Substitutions in an antibody Fv against a Streptacidiphilus STAS domain

The binder covers a surface of a STAS domain-containing protein from Streptacidiphilus, formed by strands near the N-terminus, an adjacent helix and nearby loops. Binding was never measured: all structures and outcomes here are computed predictions.

Target sequence: MDADPALAVVVLEHGSVAEVLLAGELDVEAAPRLRVAVTQILIDPQVRRIDVDVSLVNFCDSSGLTALIRARVQARGFGVPLCLVRVGPRLRRLLRLTGLWDVLDCTGVEDVP

Starting Fv: VH: QVQLVQSGAEVKKPGSSVKVSCKASGGSFSFLLISWVRQAPGQGLEWMGWILTTLGYTNYAQKFQGRVIITADESSNTAYMELNSLKSEDTAVYYCAKSREKEGPGGLYKVFSFIDIWGQGTMVTVSS VL: DIVLTQTPLSLPVSLGDQASISCRSSQSLLHSDGNTNLHWYLQKPGQSPKLLIYKVSNRFSGVPDRFSGSGSGTDFTLKISRVEAEDLGVYFCSQNYYLYPYTFGAGTKLELK

Co-folded model of the target and the binder:
């Protein structure tokens, strides 16, 4: 097993809310990993919402953004909202500049009430 | 299989703090969900909170919010629970316990809803 | 918070007896897909708790088939078909409808008459 993968994906089993923690680099190499994770979550019919915690993502490029958008589209196909939570300042800037902040229902670390 | 070994018994005075350790061995310390649960003498079990190791993500029971601090040290494969402002009703056996986890394809980690491994417990006695 | 009420609090038995322990939840633990995060633990004298049954009816690895769990919604039962000396101790039900907070029943002490 590779001891240090570029993106770690951890699913915390909640009843109707699946909490997905992402840590590391969200790029072209990470996209299949995210897709598999979301697929595994959506197979469970008890899931009614997915919260993707991105507070530990330290790099994200255009392929990473595409992977997030595809994950949201995939979840919408099951009638399951997918939201980004705990968005850090660097990723927040990228999401606002690309117009994706509202598309992904983001909340930031500083913006949490 | 992971085993959880806790630090030894402690006797503390009211108003002081205690820090109990929980060392994981026989497996990976990465992405473990480690709970702390206490049991006062002759009483039932009371969940205090948990930490997801590696990421440092924590949740605390409302009753202990502000008094309990749960941490993990990756270099020593050890989780810690610190309880502050001790009172006599904090006299209990304190357990660390981990939820079942599974590493899936591509480094996906899943943490299940149930606890499968418990430490041996640490008796903390608070008396003057 | 979800309260779990166990009955009886003490259950005297003879070896070889059938034993039945009840756990009632203050609100339904049933998810829409039939999944229920209701678990049973045994704490033998002087030992830490050990998992017996997870998600109502699934025996954990190494648990003898004389143990069975059943129930749904708010009412759950642990049965032991033939009590052995190694089964003596305190039985706890627990729930975590979401991954936190966990709550536990007060326990049922299975003891010799």
């Amino acid at each position: 097993m590779d001891a240090d993968p570029a993106l770690a994906v951890v699913v915390l089993e909640h009843g109707s809310v699946a909490e997905v923690l992402l840590a590391g680099e969200l790029d072209v190499e990470a996209a299949p990993r995210l897709r598999v994770a979301v697929t595994q979550i959506l197979i469970d019919p008890q899931v009614r919402r997915i919260d993707v915690d991105v507070s530990l993502v330290n790099f994200c490029d255009s392929s990473g953004l595409t992977a997030l958008i595809r994950a949201r589209v995939q979840a919408r196909g099951f009638g399951v909202p997918l939201c980004l939570v705990r968005v850090g300042p660097r990723l927040r800037r990228l999401l606002r500049l690309t117009g994706l902040w509202d598309v992904l229902d983001c909340t930031g670390v500083e913006d949490v009430p | 299989q992971v085993q959880l070994v806790q630090s030894g018994a402690e006797v503390k005075k009211p108003g002081s703090s205690v820090k109990v350790s929980c060392k994981a061995s026989g497996g990976s310390f990465s992405f473990l969900l480690i709970s702390w649960v206490r049991q006062a003498p002759g009483q039932g079990l009371e969940w205090m909170g948990w930490i997801l190791t590696t990421l440092g993500y924590t949740n605390y029971a409302q009753k202990f919010q502000g008094r309990v601090i749960i941490t993990a040290d990756e270099s020593s494969n050890t989780a810690y629970m610190e309880l502050n402002s001790l009172k006599s009703e904090d006299t209990a056996v304190y357990y660390c316990a981990k939820s079942r986890e599974k590493e899936g394809p591509g480094g996906l980690y899943k943490v299940f809803s149930f606890i499968d491994i418990w430490g041996q417990g640490t008796m903390v006695t608070v008396s003057s | 918070d979800i309260v779990l009420t166990q009955t009886p609090l003490s259950l005297p038995v003879s070896l070889g007896d059938q034993a039945s322990i009840s756990c009632r939840s203050s609100q339904s633990l049933l998810h829409s897909d039939g999944n229920t995060n209701l678990h049973w633990y045994l704490q033998k004298p002087g030992q830490s708790p050990k998992l017996l049954i997870y998600k109502v009816s699934n025996r954990f690895s190494g648990v003898p088939d004389r143990f069975s769990g059943s129930g749904s919604g708010t009412d759950f039962t642990l049965k032991i078909s033939r009590v052995e000396a190694e089964d003596l101790g305190v039985y706890f039900c627990s729930q975590n409808y979401y991954l936190y907070p966990y709550t536990f029943g007060a326990g049922t002490k299975l003891e010799l008459k």

Numbering is sequential along each chain, rather than by an antibody scheme. Binder residues are labelled heavy or light, and all others belong to the target. Each candidate is made from the running best, initially the starting Fv, and compared with it.

The first candidate changes heavy tyrosine 57 to lysine in CDR-H2, where the ring rests against Leu21 and Arg86. The modelled interaction stays about the same, and the substitution is not kept. The lysine forms a salt bridge with Glu19 but lies near the positive Arg86, so attraction and repulsion may cancel.

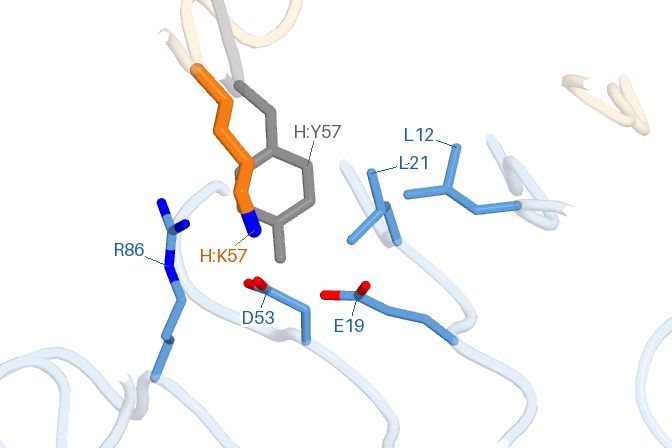
Heavy tyrosine 57 to lysine near Glu19, Leu21 and Arg86, with the old side chain gray, the new one orange and target residues blue. Only one of the repeated predictions is pictured each time, with dashes for its possible hydrogen bonds; the text goes by what most predictions agree on, which may be fewer bonds.

In CDR-L3, light tyrosine 98 lies against His14. Changing it to leucine weakens the modelled interaction, and no reliable pose emerges. A flat aromatic ring may suit the histidine better than a branched aliphatic group.

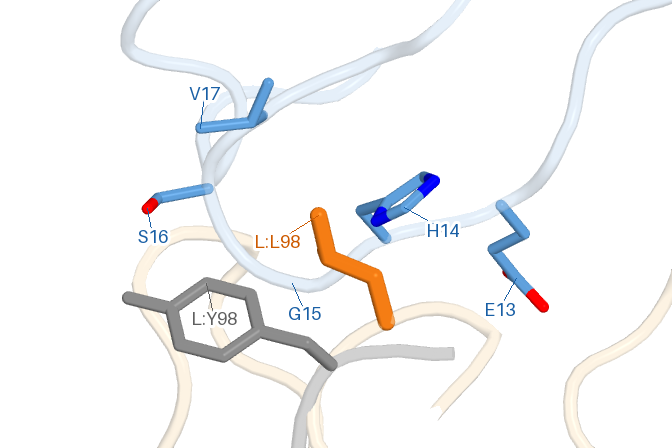
Light tyrosine 98 to leucine, overlaid on the earlier pose near Glu13, His14 and Gly15.

Heavy leucine 52 to methionine alters a CDR-H2 residue that grazes Val10, Leu12 and Leu21. The modelled interaction gets weaker, and the binder's placement becomes uncertain. Methionine is also hydrophobic, so its greater length and flexibility may be the difficulty.

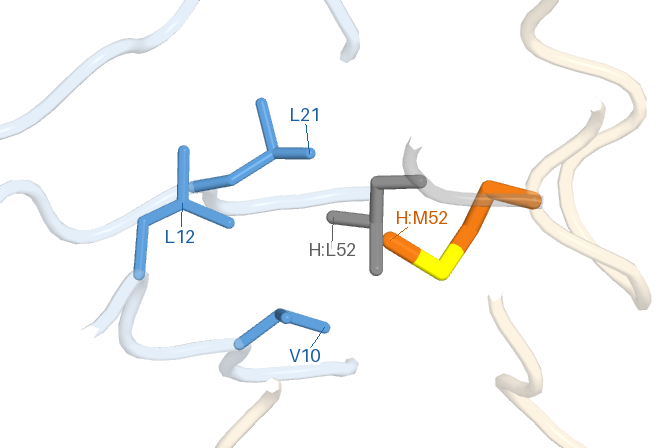
Heavy leucine 52 to methionine beside Val10, Leu12 and Leu21.

One candidate pairs heavy glycine 106 to aspartate, in CDR-H3, with light aspartate 33 to tyrosine, in CDR-L1. The glycine backbone hydrogen-bonds to Arg33, while the original aspartate only brushes Gln46. The result is a weaker modelled interaction with no dependable pose. Losing glycine's flexibility could strain the loop, but the two effects cannot be separated.

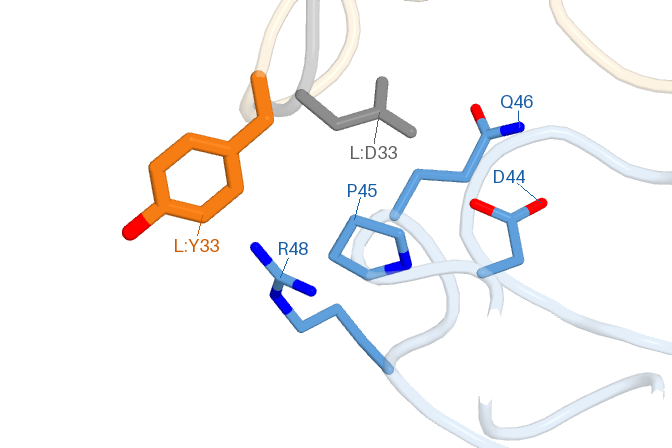
Light aspartate 33 to tyrosine, overlaid on the earlier pose near Asp44, Gln46 and Arg48.

Light serine 32 to arginine replaces a CDR-L1 residue in faint contact with Arg48. The modelled interaction weakens, and the complex cannot be placed with confidence. Repulsion between the arginines is a plausible cause.

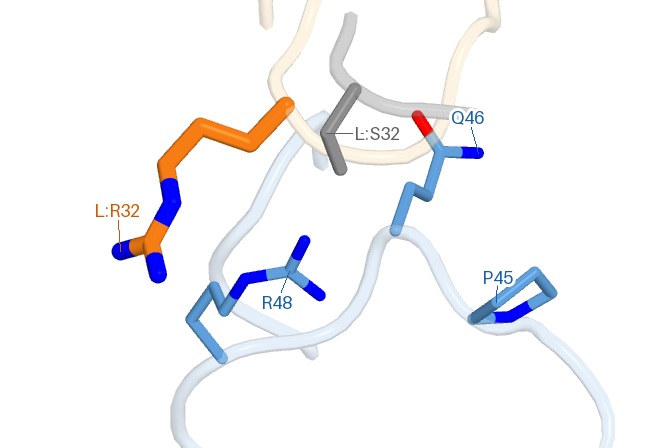
Light serine 32 to arginine, overlaid on the earlier pose near Pro45, Gln46 and Arg48.

Heavy tyrosine 109 to arginine affects a CDR-H3 residue that contacts Val10 and pairs its backbone with Val9 and Val11. This candidate has a weaker modelled interaction and no well-defined pose. A charged side chain probably fits poorly among these valines.

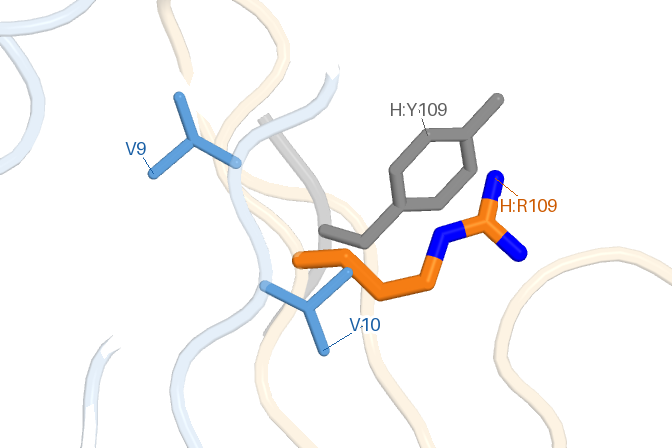
Heavy tyrosine 109 to arginine beside Val9 and Val10.

In CDR-L2, light lysine 55 forms a salt bridge with Glu13. With tyrosine in its place, the modelled interaction gets stronger, and this candidate becomes the running best. The tyrosine makes no lasting target contact, but the pose shifts. Heavy Pro105 now meets Val36, heavy Leu108 leaves Val9 and Ala37 to pack and hydrogen-bond with Arg33, and heavy Tyr109 leaves Val10. Releasing the salt bridge may let CDR-H3 settle more favorably against the helix.

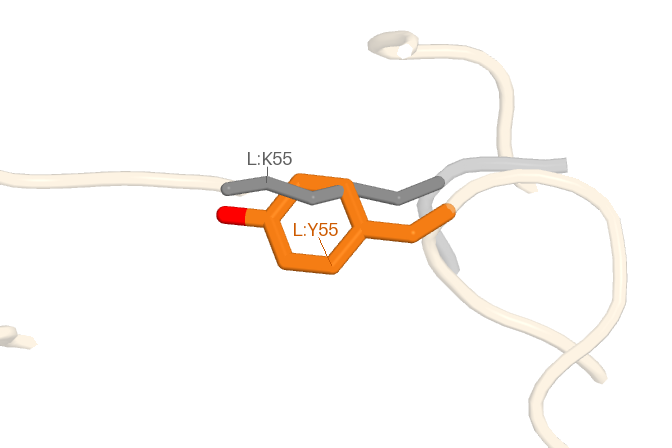
Light lysine 55 to tyrosine, with the old binder overlaid on the new pose and no target residue near enough to draw.

Light tyrosine 100 to asparagine removes a CDR-L3 ring that leans on His14. The modelled interaction is essentially unchanged, and the running best stands. Asparagine scarcely reaches His14, and heavy Val111 loses its packing with Val11, suggesting that neither contact contributes much.

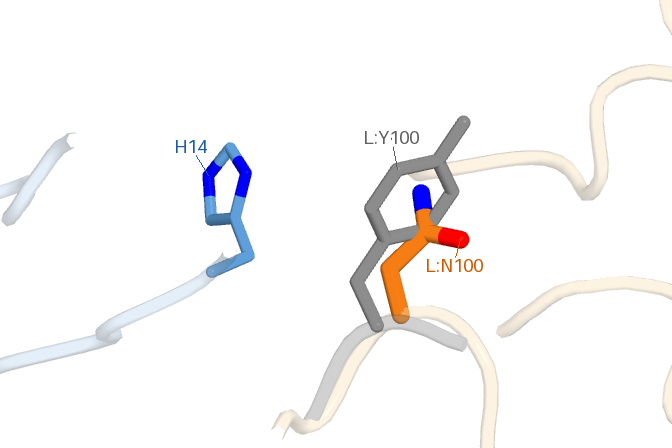
Light tyrosine 100 to asparagine beside His14.

Light tyrosine 97 to serine shortens a CDR-L3 side chain that lies against Gln46 and hydrogen-bonds to it. A weaker modelled interaction follows. Serine, probably too short, has no stable target contact, and the pose moves. Heavy Tyr57 trades its hydrogen bond to Glu19 for bonds to Asp53 and Arg86, while heavy Pro105 leaves Val36 and heavy Leu108 loses its bond to Arg33.

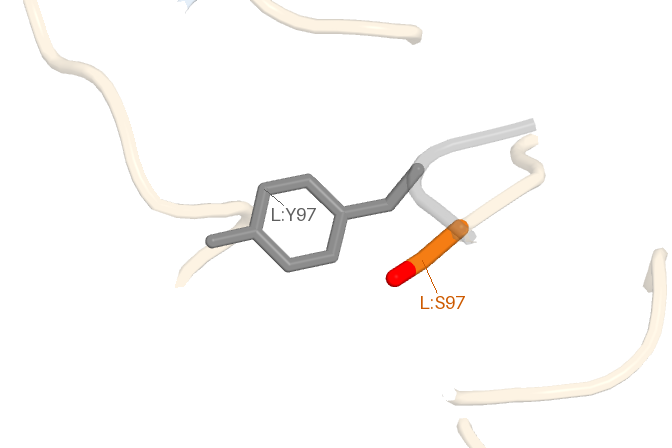
Light tyrosine 97 to serine, with the old binder overlaid on the new pose and no target residue within drawing range.

Heavy tyrosine 109 to phenylalanine removes the hydroxyl from a ring that now sits among Val9, Val11, Val36, Ala37 and Gln40, between strand and helix. The modelled interaction strengthens, and the substitution joins the running best. Phenylalanine touches the same residues, so the likely benefit is that a largely hydrophobic pocket no longer has to bury a polar group.

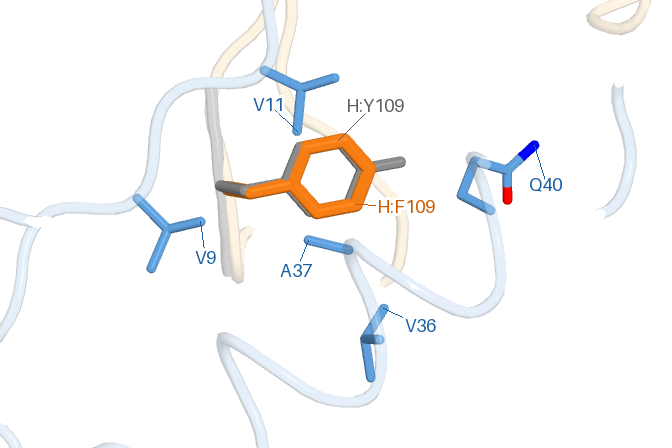
Heavy tyrosine 109 to phenylalanine among Val9, Val11, Val36, Ala37 and Gln40.

Heavy leucine 108 to isoleucine is combined with heavy valine 111 to isoleucine, both in CDR-H3. The leucine packs against Arg33 and Val36, with a backbone hydrogen bond to Arg33, and the valine just reaches Val11. The modelled interaction gets much weaker. In a shifted pose, heavy Ile108 contacts Val9, Val36 and Ala37, while heavy Ile111 contacts Val10 and Leu12 and pairs its backbone with Val11 and Glu13. Heavy Phe109 loses its packing with Val9 and Val11. This resembles the starting arrangement, and the new contacts apparently cannot make up for the disturbed pocket.

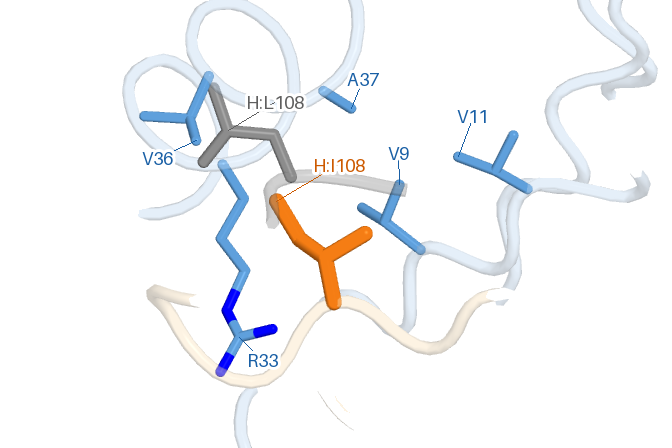
Heavy leucine 108 to isoleucine near Val9, Arg33, Val36 and Ala37, with the old binder overlaid on the new pose.

Another candidate makes only the substitution of heavy leucine 108 to isoleucine, at the contact with Arg33 and Val36. The modelled interaction is again far weaker, now without a trustworthy pose. This substitution alone is therefore enough for a large loss, perhaps because branching next to the backbone restricts the loop's shape.

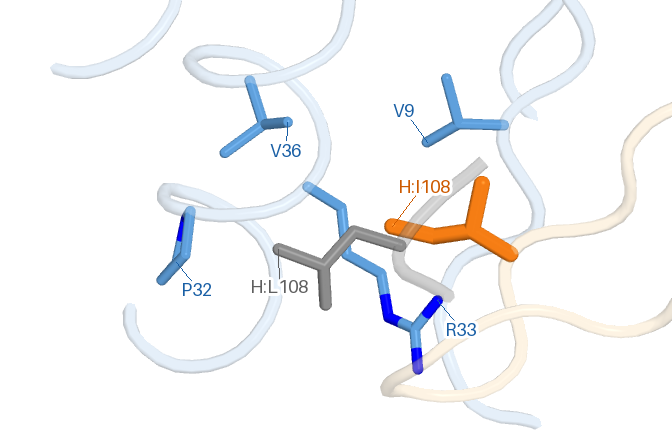
Heavy leucine 108 to isoleucine, overlaid on the earlier pose near Pro32, Arg33 and Val36.

Heavy leucine 52 to isoleucine, at a marginal contact with Val10 and Leu21, accompanies heavy phenylalanine 109 to methionine in the strand–helix pocket. Together they weaken the modelled interaction. The isoleucine remains marginal, while methionine keeps Val9, Ala37 and Gln40 but misses Val11 and Val36. Light Tyr98 also loses a hydrogen bond to Gln46. Poorer filling of the pocket is a reasonable explanation, though neither substitution is isolated.

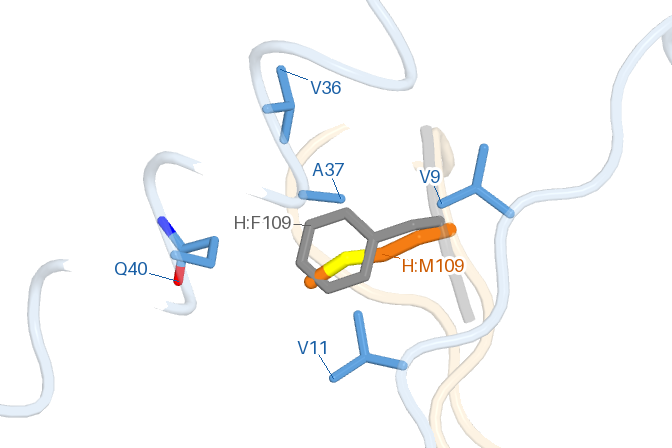
Heavy phenylalanine 109 to methionine among Val9, Val11, Val36, Ala37 and Gln40.

Heavy valine 111 to isoleucine, on its own, enlarges the residue that skims Val11. The modelled interaction gets weaker, although isoleucine packs more fully against Val11. The contacts do not explain the loss.

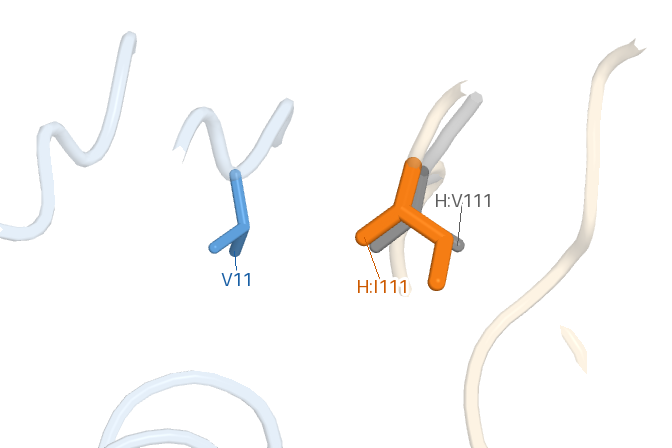
Heavy valine 111 to isoleucine beside Val11.

Heavy leucine 108 to aspartate puts a negative charge where leucine meets Arg33 and Val36. This weakens the modelled interaction. Aspartate keeps those contacts and the backbone hydrogen bond but forms no salt bridge with Arg33. Heavy Pro105 loses Val36, and light Ser32 loses Ile43. The site seems to favor leucine's shape and hydrophobicity over a complementary charge.

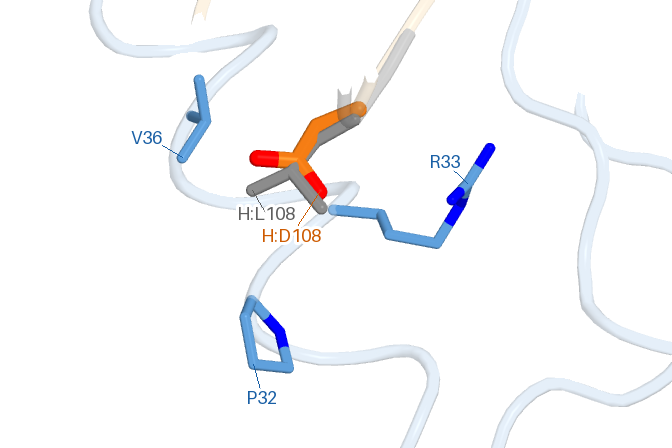
Heavy leucine 108 to aspartate beside Pro32, Arg33 and Val36.

Heavy tyrosine 57 to lysine returns together with light leucine 99 to arginine, in CDR-L3. The tyrosine contacts Leu12 and Leu21 and hydrogen-bonds to Glu19, while the leucine touches Leu12 and pairs its backbone with Glu13. The modelled interaction gets stronger, and both substitutions enter the running best. Lysine forms a salt bridge with Glu19, now with no close approach to Arg86 evident, and arginine makes only glancing contact with Glu13. Positive charge may suit these glutamates, but neither substitution is tested alone in this background, so the gain belongs to the pair.

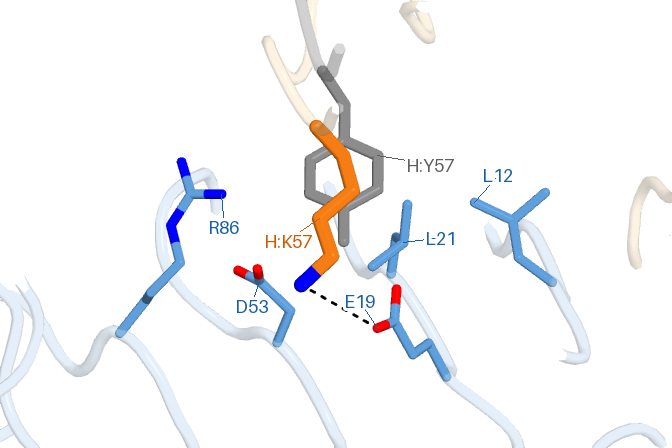
Heavy tyrosine 57 to lysine near Leu12, Glu19, Leu21 and Arg86.

Heavy leucine 108 to isoleucine is applied to this new running best, where leucine still engages Arg33 and Val36. The modelled interaction weakens sharply. Isoleucine retains only Val36, heavy Pro105 loses that same residue, and light Tyr98 gives up its hydrogen bond to Gln46 while gaining contact with His14. Once more, the branched shape appears to unseat the loop from the helix.

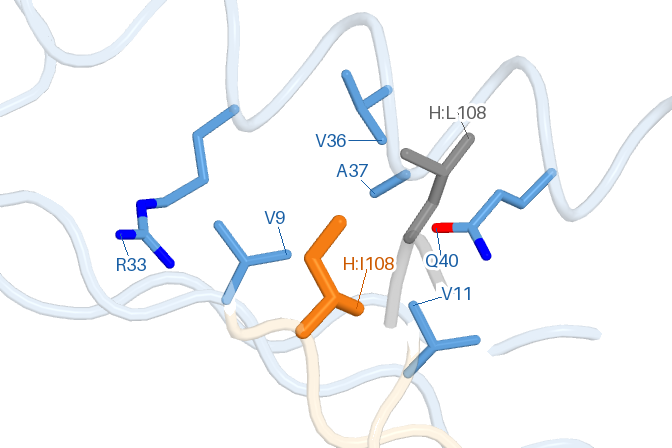
Heavy leucine 108 to isoleucine near Arg33, Val36 and Gln40, with the old binder overlaid on the new pose.

The best design overall carries heavy tyrosine 57 to lysine, heavy tyrosine 109 to phenylalanine, light lysine 55 to tyrosine and light leucine 99 to arginine. Its modelled interaction is much stronger than that of the starting Fv, although confidence in the predicted interface is moderate.

Final Fv: VH: QVQLVQSGAEVKKPGSSVKVSCKASGGSFSFLLISWVRQAPGQGLEWMGWILTTLGKTNYAQKFQGRVIITADESSNTAYMELNSLKSEDTAVYYCAKSREKEGPGGLFKVFSFIDIWGQGTMVTVSS VL: DIVLTQTPLSLPVSLGDQASISCRSSQSLLHSDGNTNLHWYLQKPGQSPKLLIYYVSNRFSGVPDRFSGSGSGTDFTLKISRVEAEDLGVYFCSQNYYRYPYTFGAGTKLELK

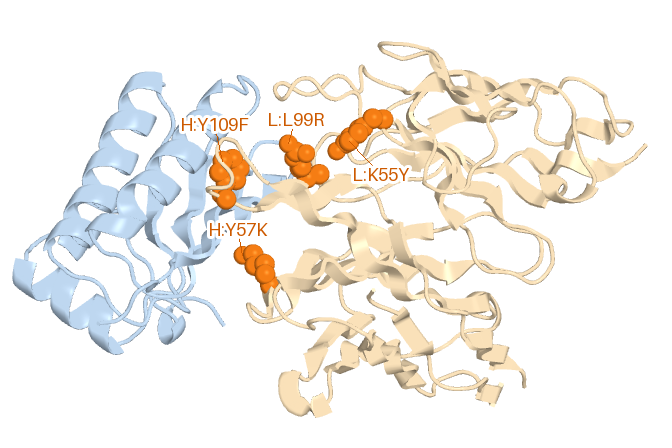
The final complex, with the target pale blue, the binder pale orange and side chains that differ from the start as orange spheres.

For this target, the predictions favor an interface centered on CDR-H3: a nonpolar aromatic ring at heavy 109 among Val9, Val11, Val36, Ala37 and Gln40, leucine at heavy 108 against Arg33 and Val36, and valine at heavy 111. Heavy Lys110 pairs its backbone with the target strand, while heavy Phe31, Trp50, Leu52, Leu55 and Phe112 cover the hydrophobic patch around Val10, Leu12 and Leu21. At the edges, the predictions favor tyrosines at light 97 and 98 near Gln46, tyrosine over lysine at light 55, and positive side chains jointly at heavy 57 and light 99. They disfavor isoleucine above all at heavy 108, along with aspartate there, arginine at heavy 109 or light 32, methionine at heavy 52 and isoleucine at heavy 111.